Side-chain changes in a minibinder against a methyltransferase DNA-binding domain

The target was a protein from the Microgenomates group containing a methylated-DNA-[protein]-cysteine S-methyltransferase DNA-binding domain. Its site lay mainly along one helix and the loops flanking it, together with the nearby N-terminus. The binder was a helical protein of 87 residues. All structures and binding changes described here came from computation, not from experiment.

Target sequence: MLFQKIYNIVRFIPEGKVLTYKAIASHLGLKDIRLIGYALHGNPDTDNIPCHRVVKSDGSLAKGFAYGGPGIQKQLLQQENVNFDHEGKINLLKYLWEIPKEQSS

Starting binder: SEEEEEEIEEAMVEALGLMVFNLLKRGAREKEIEEVLRDMFEDLSIKELKRYIKQAEEKIKSPDEKEREIYKIIYKVLKEKLKEKEQ

Backbone model:
Amino acid sequence: MLFQKIYNIVRFIPEGKVLTYKAIASHLGLKDIRLIGYALHGNPDTDNIPCHRVVKSDGSLAKGFAYGGPGIQKQLLQQENVNFDHEGKINLLKYLWEIPKEQSS
Amino acid sequence: SEEEEEEIEEAMVEALGLMVFNLLKRGAREKEIEEVLRDMFEDLSIKELKRYIKQAEEKIKSPDEKEREIYKIIYKVLKEKLKEKEQ
Repeated sequence: MLFQKIYNIVRFIPEGKVLTYKAIASHLGLKDIRLIGYALHGNPDTDNIPCHRVVKSDGSLAKGFAYGGPGIQKQLLQQENVNFDHEGKINLLKYLWEIPKEQSS
Repeated sequence: SEEEEEEIEEAMVEALGLMVFNLLKRGAREKEIEEVLRDMFEDLSIKELKRYIKQAEEKIKSPDEKEREIYKIIYKVLKEKLKEKEQ
């Protein structure tokens, strides 16, 4: 229940795309963005809720977010053809999936 | 408002409990959970830490043994982090 709204968004992130913590928080009207980090760390169904597709607003990976460490998140995204630049960041102009804004009003 | 802030913090402490519960069910060891919590609490202010501690103190007195176990872990790390920030 508490985390379910977050998981319901993350489920829809397509393979090869990413979403940001900030975008999820804005879409759900969350008062504390840290709730998203709690939900992702506590993911009860890692096979069907692709939390590795959630990244920071600057395109970097969260340091403490691990599926066995930050290197694993990067590997999973690379397997989905998401590229990282020289600084380890994802080009959000290319890879950002946008939640339909008309449904968030 | 003061009432709204208390409701948010209560929800955040409950979310921490659910996170720890899920981690335990996935086989995480207590030390691994403490490391996750320590990283998460780095972003909390002293004010937020004190409020989380107050909420956790009620949970460690719960008649439910599993709830006590979960929140004792959370409480331990909260107290350690607060001590670090106040020094």

At the start, the binder's first helix ran across target Lys31, Asp32, Arg34, Leu35, Tyr38 and Phe3 to His41, Gly42 and Asn43. Its second helix lay against Tyr38 and His41, and the following loop and third helix reached Arg34. Each variant was built on, and compared with, the best design so far, called the template. All mutations were in the binder.

The first variant, p.Glu4Asp + p.Asn22Asp, was predicted to impair binding severely. No reliable complex emerged, so there were no new contacts to examine. Binder Glu4 had formed a salt bridge with target Lys31, and Asn22 had hydrogen-bonded to the backbone of target Gly42. Aspartate has less reach than glutamate and lacks asparagine's hydrogen-bond donor, so either change could have mattered.

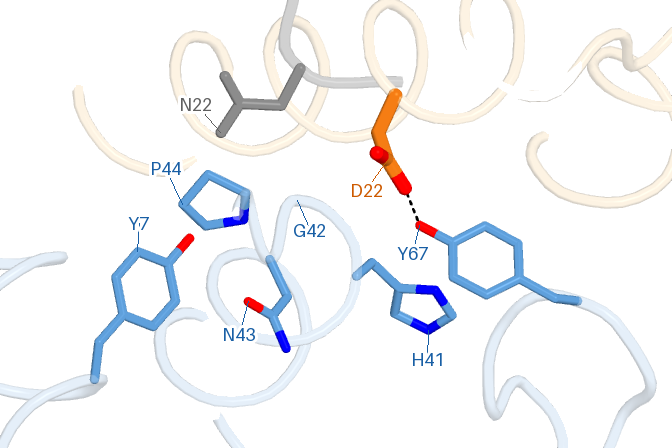
The p.Asn22Asp mutation near target His41, Gly42 and Asn43, with the old side chain in gray, the new one in orange and target residues in blue. Each close-up shows one of several predicted models, with close polar atoms joined by dashes; only those that persist from model to model count as bonds in the text.

With p.Glu14Ala + p.Ala15Val + p.Leu18Val, computed binding fell steeply and the binder's placement became uncertain. Binder Ala15 and Leu18 had rested against target Phe3, while Glu14 only grazed target Leu2. Valine branches close to the backbone and favors helices less than alanine or leucine, so it may have fitted poorly here.

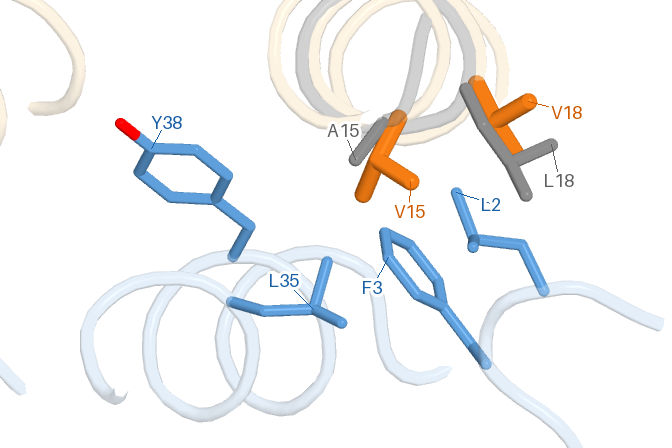
The p.Ala15Val and p.Leu18Val mutations, overlaid on the template's pose, beside target Leu2, Phe3, Leu35 and Tyr38.

The combination p.Glu4Trp + p.Met12Tyr + p.Arg26His was predicted to impair binding greatly, again leaving no trustworthy model. Binder Met12 had nestled among target Asp32, Arg34, Leu35 and Tyr38, where a rigid ring might not fit as a flexible chain did. The variant also replaced the Glu4 that paired with target Lys31 and the Arg26 that bonded to the backbone of target His41 and Asn43.

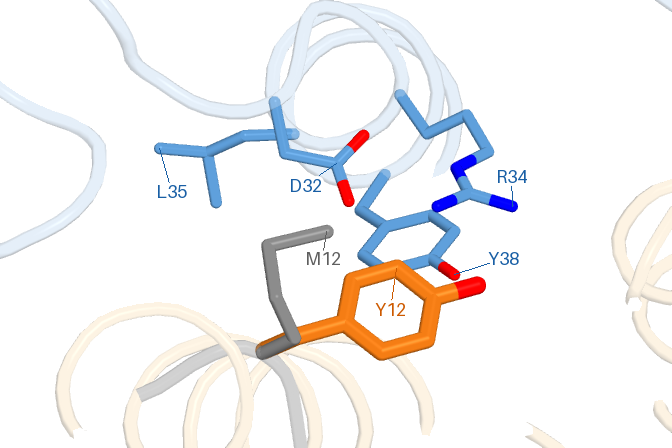
The p.Met12Tyr mutation, overlaid on the template's pose, among target Asp32, Arg34, Leu35 and Tyr38.

For p.Glu4Gln + p.Ala15Leu, computed binding went down sharply, and no dependable arrangement was found. Glutamine removed the charge that had paired with target Lys31. Leucine added bulk where binder Ala15 already met target Phe3, and may have held the two surfaces apart.

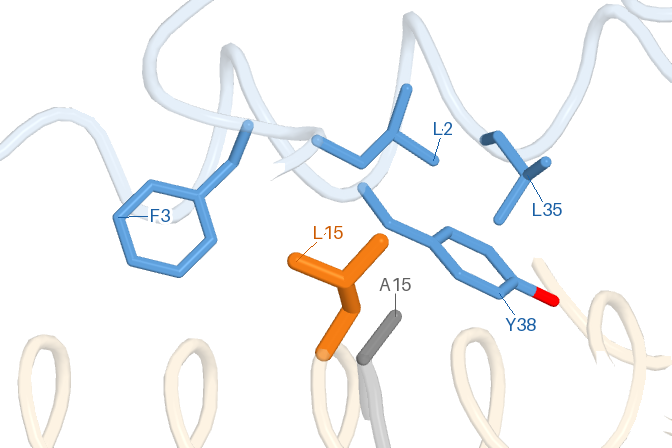
The p.Ala15Leu mutation beside target Phe3, Leu35 and Tyr38.

The pair p.Ile8His + p.Asp39Phe was predicted to improve binding. Binder Ile8 had leaned on target Lys31, whereas His8 lay against target Asp32 and hydrogen-bonded to it. Binder Asp39 had hardly reached target Gly64, but Phe39 settled against both Lys63 and Gly64. An aromatic ring can cover exposed glycine backbone and the hydrocarbon part of a lysine, so either mutation offered a plausible gain. Both were carried forward in the new template.

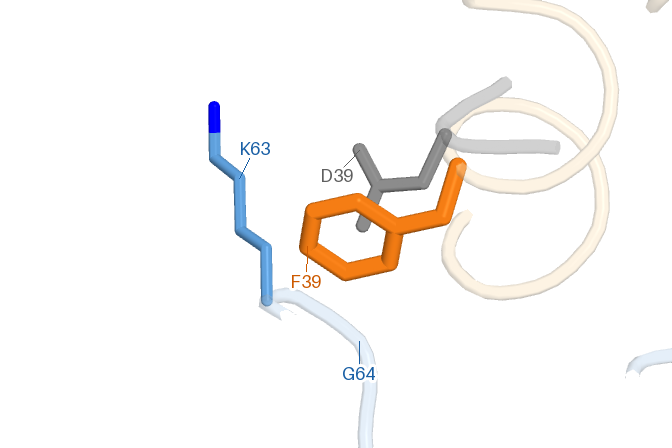
The p.Asp39Phe mutation beside target Lys63 and Gly64.

Computed binding dropped heavily with p.His8Lys + p.Leu16Asp + p.Met19Ile, and the complex could not be modelled with confidence. Binder Leu16 and Met19 had both pressed on target Tyr38, with Met19 also reaching His41. A short charged group and a branched side chain probably suited that aromatic surface poorly, though replacing the His8 that bonded to target Asp32 could also have contributed.

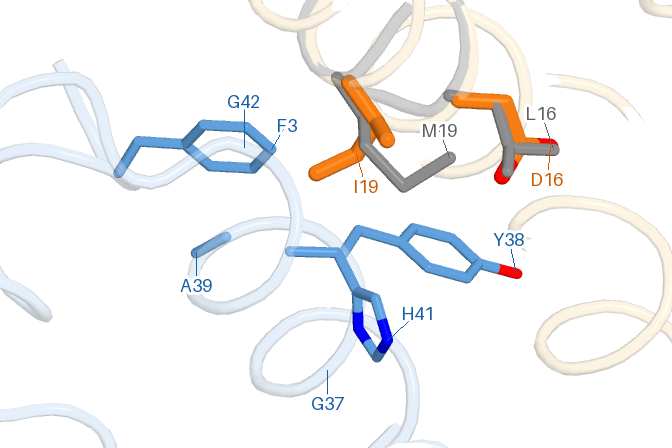
The p.Met19Ile and p.Leu16Asp mutations, overlaid on the template's pose, near target Phe3, Tyr38 and His41.

The variant p.Leu23Lys + p.Met40Phe left computed binding essentially unchanged. Binder Leu23 had only brushed target His41, while Lys23 lay against it and hydrogen-bonded to its backbone. Phe40 kept the methionine's contacts with target Tyr38 and His41 and added Gly37, and binder Arg26 reached target Pro44. The added contacts brought no predicted advantage, and the template stayed as it was.

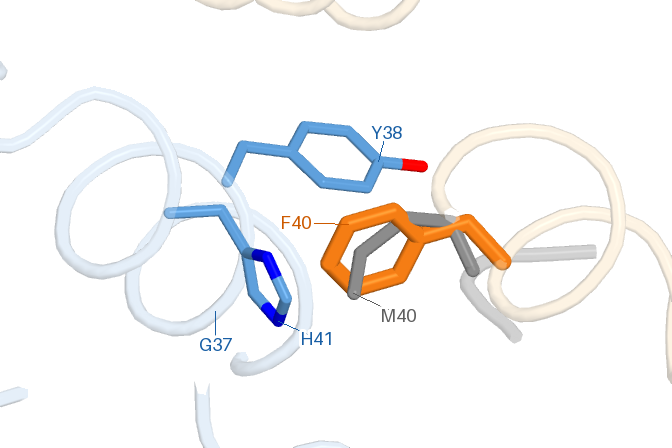
The p.Met40Phe mutation beside target Gly37, Tyr38 and His41.

Next, p.Ala15Gly + p.Met19Leu was predicted to impair binding. Without its methyl group, binder position 15 only skimmed target Phe3, Leu35 and Tyr38, whereas Leu19 retained the contacts with target Tyr38 and His41. Glycine was the likelier cause, since it gave up packing and also tends to destabilize helices.

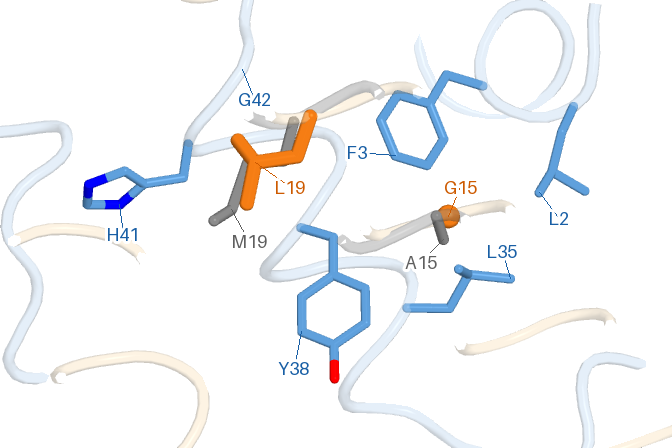
The p.Met19Leu and p.Ala15Gly mutations near target Phe3, Leu35, Tyr38 and His41.

With p.Leu18Phe + p.Leu23Phe, computed binding went down a long way. Binder Phe18 touched target Tyr7 as well as Phe3, and Ala15 reached target Tyr38, but Phe23 made no better contact with target His41 than leucine had. Meanwhile binder Arg26 lost its bond to the His41 backbone, Val36 came off His41, and Phe39 came off target Lys63. The bulky rings may have shifted the binder at the expense of existing contacts.

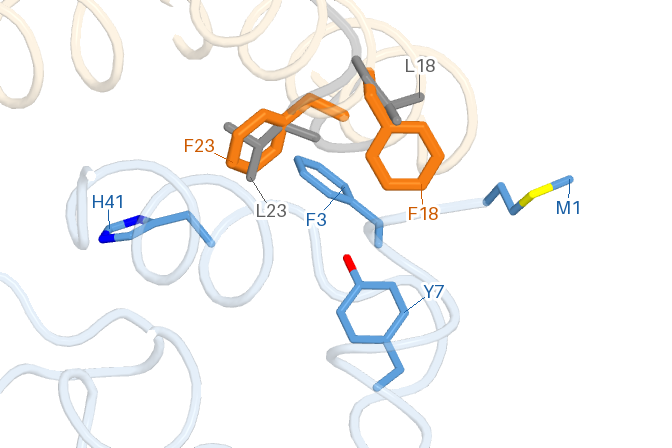
The p.Leu18Phe and p.Leu23Phe mutations near target Phe3, Tyr7 and His41.

The set p.Leu16Glu + p.Leu18Met + p.Asp43Tyr was predicted to impair binding. Binder Glu16 stayed against target Tyr38 and added a hydrogen bond to it, Met18 remained on target Phe3, and position 43 had no stable contact before or after. Binder Ala15 and Met40 even gained a little packing. The contacts did not explain the decline, although partly burying glutamate's charge may have cost more than its bond repaid.

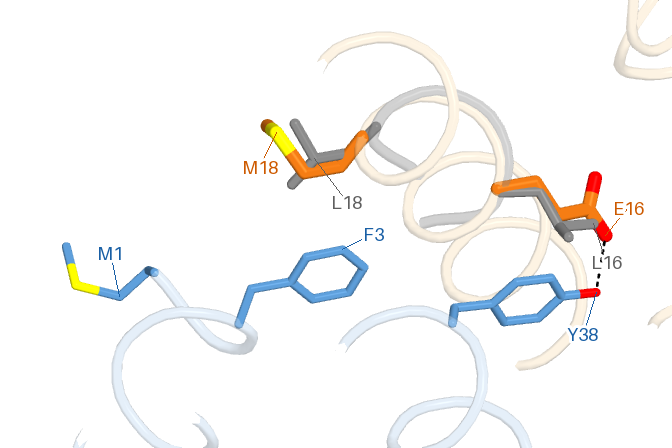
The p.Leu18Met and p.Leu16Glu mutations near target Met1, Phe3 and Tyr38.

Computed binding went down for p.Arg26Tyr + p.Val36His. In this template, binder Arg26 hydrogen-bonded to the backbone of target His41 and Asn43, and both bonded to and lay against Tyr67. Tyr26 merely rested on target Pro44. Binder His36 gained a hydrogen bond to target His41 and contact with Ala66, but these apparently did not make up for the arginine's polar interactions.

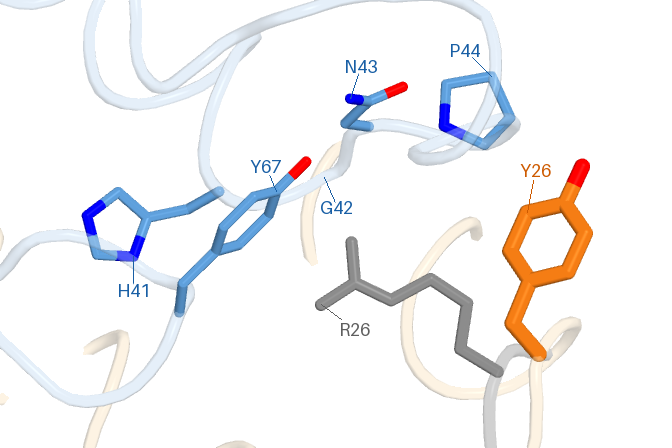
The p.Arg26Tyr mutation near target His41, Asn43, Pro44 and Tyr67.

The pair p.Met12Gln + p.Phe39Val was predicted to impair binding. Binder Gln12 formed hydrogen bonds with target Asp32 and Tyr38 but gave up the methionine's contact with Arg34. Val39 lost target Lys63 and scarcely reached Gly64. Both positions gave up nonpolar surface, which seemingly outweighed the new bonds and an added contact between binder His8 and target Lys31.

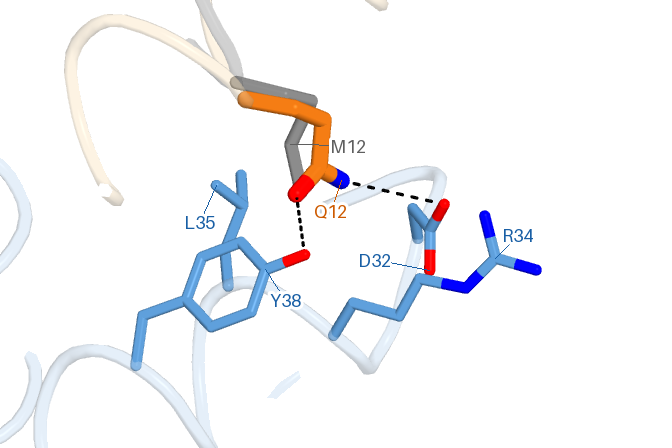
The p.Met12Gln mutation among target Asp32, Arg34, Leu35 and Tyr38.

A large fall in computed binding followed p.Leu16Arg + p.Arg26Glu. Binder Arg16 still lay on target Tyr38, but Glu26 lost the arginine's hydrogen bonds and only grazed target Pro44. A carboxylate cannot donate hydrogen bonds to backbone carbonyls and may have been repelled by them. Binder His8 also lost its bond to target Asp32, and a regained salt bridge from Glu4 to target Lys31 did not rescue the variant.

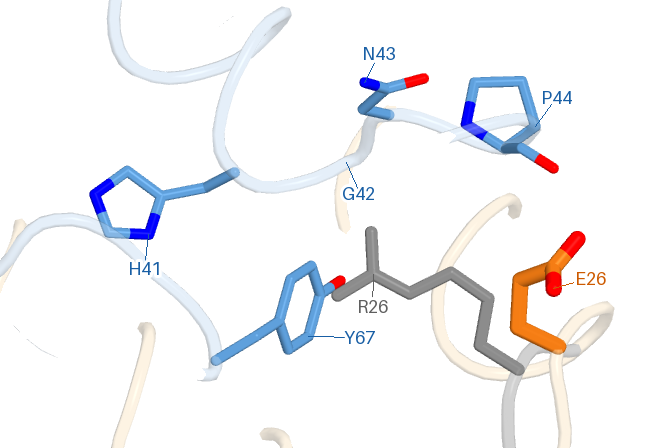
The p.Arg26Glu mutation near target His41, Asn43, Pro44 and Tyr67.

The variant p.Met12Asn + p.Met19Asn + p.Leu44Tyr was predicted to impair binding drastically and yielded no credible complex. The two binder methionines had covered the target helix from Arg34 to His41, and Leu44 had rested on Arg34. Short, polar asparagines probably could not replace that nonpolar cover, although the tyrosine's part remained unknown.

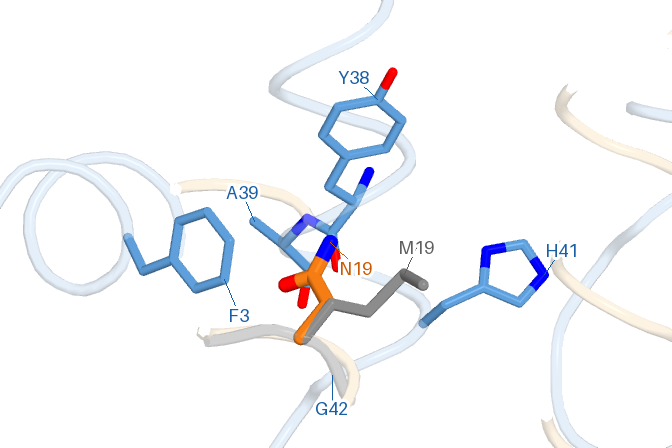
The p.Met19Asn mutation, overlaid on the template's pose, near target Phe3, Tyr38 and His41.

With p.Glu9Ala + p.Leu18Glu + p.Leu23Lys, computed binding went up. Binder position 9 made no lasting contact in either form, and Glu18 lay on target Phe3 as leucine had, presumably through its methylene groups. Lys23 again met target His41 and bonded to its backbone, while binder Arg26 now rested on target Pro44 without its earlier hydrogen bonds. Since Lys23 had given no net gain alongside Phe40, it could not simply be credited here. All three mutations passed into the template.

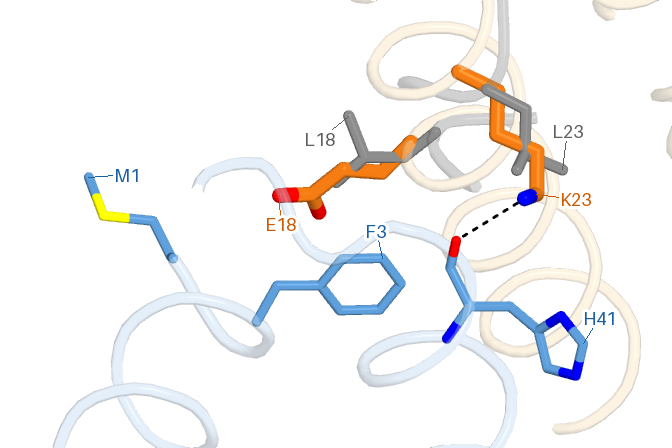
The p.Leu18Glu and p.Leu23Lys mutations near target Met1, Phe3 and His41.

Little change in binding was predicted for p.Met19Leu + p.Arg26Met + p.Glu30Gln, and the template was retained. Binder Leu19 kept target Phe3 and Tyr38 but lost His41, against which Lys23 also stopped packing. Met26 rested on target Pro44 just as arginine had, and position 30 stayed clear of the target. Arginine was perhaps replaceable because it no longer supplied hydrogen bonds in this template.

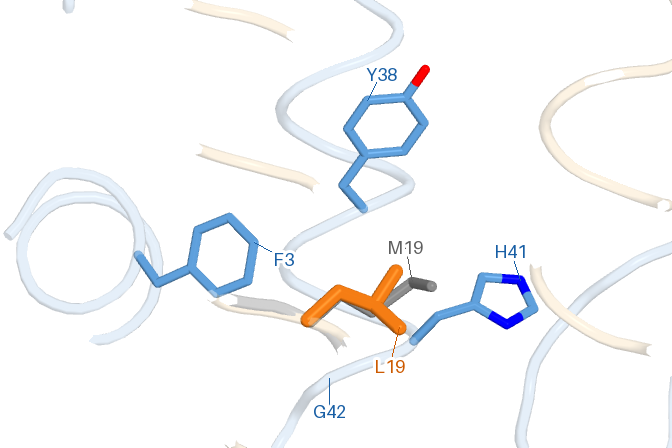
The p.Met19Leu mutation near target Phe3, Tyr38 and His41.

Applied to the updated template, p.Ala15Gly + p.Met19Leu was predicted to impair binding. Binder Gly15 again made only glancing contact with target Phe3. Leu19 kept the methionine's partners, but binder Lys23 and Val36 no longer pressed against target His41. As Leu19 had been tolerated in the preceding variant, the glycine was again the more probable cause.

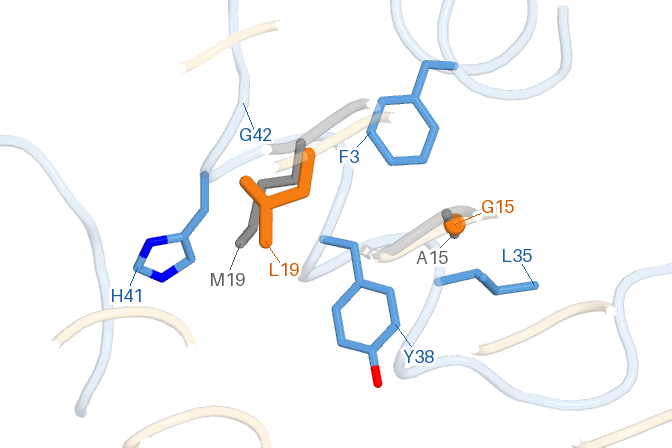
The p.Met19Leu and p.Ala15Gly mutations near target Phe3, Leu35, Tyr38 and His41.

The best design overall therefore carried p.Ile8His + p.Glu9Ala + p.Leu18Glu + p.Leu23Lys + p.Asp39Phe. It was predicted to bind far better than the starting binder, and its interface was modelled with confidence.

Final binder: SEEEEEEHAEAMVEALGEMVFNKLKRGAREKEIEEVLRFMFEDLSIKELKRYIKQAEEKIKSPDEKEREIYKIIYKVLKEKLKEKEQ

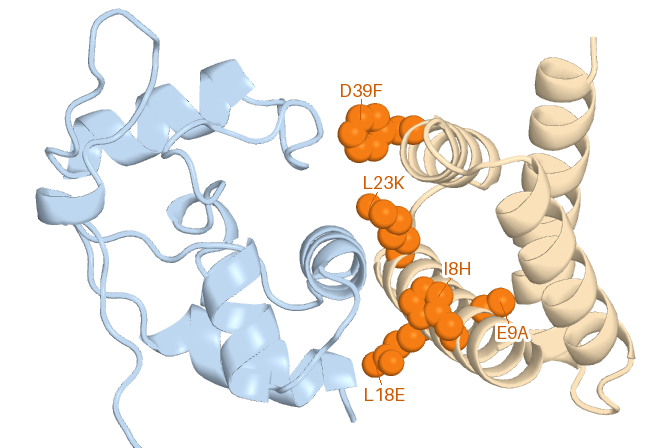
The whole final complex, with the target in pale blue, the binder in pale orange and the side chains that differ from the start as orange spheres.

Taken together, the predictions favored a nonpolar center over target Phe3, Leu35, Tyr38 and His41. That meant methionine at binder position 12, alanine at 15, leucine at 16, methionine or perhaps leucine at 19, and methionine or phenylalanine at 40. Around it, the favored design had His8 bonded to target Asp32, Glu18 beside Phe3, Asn22 and Lys23 bonded to the backbone of Gly42 and His41, Phe39 over Lys63 and Gly64, and Glu48 paired with Arg34. Position 26 suited arginine, with methionine tolerated once Lys23 was present.

The predictions disfavored variants with larger side chains or glycine at binder position 15, polar or charged replacements at 12 and 16, asparagine or isoleucine at 19, acids at 22 or 26, and aromatic rings at 18 and 23. Because mutations always came in groups, these preferences remained inferences. Added contacts or hydrogen bonds alone did not reliably raise computed binding, and both gains came with the central packing left intact.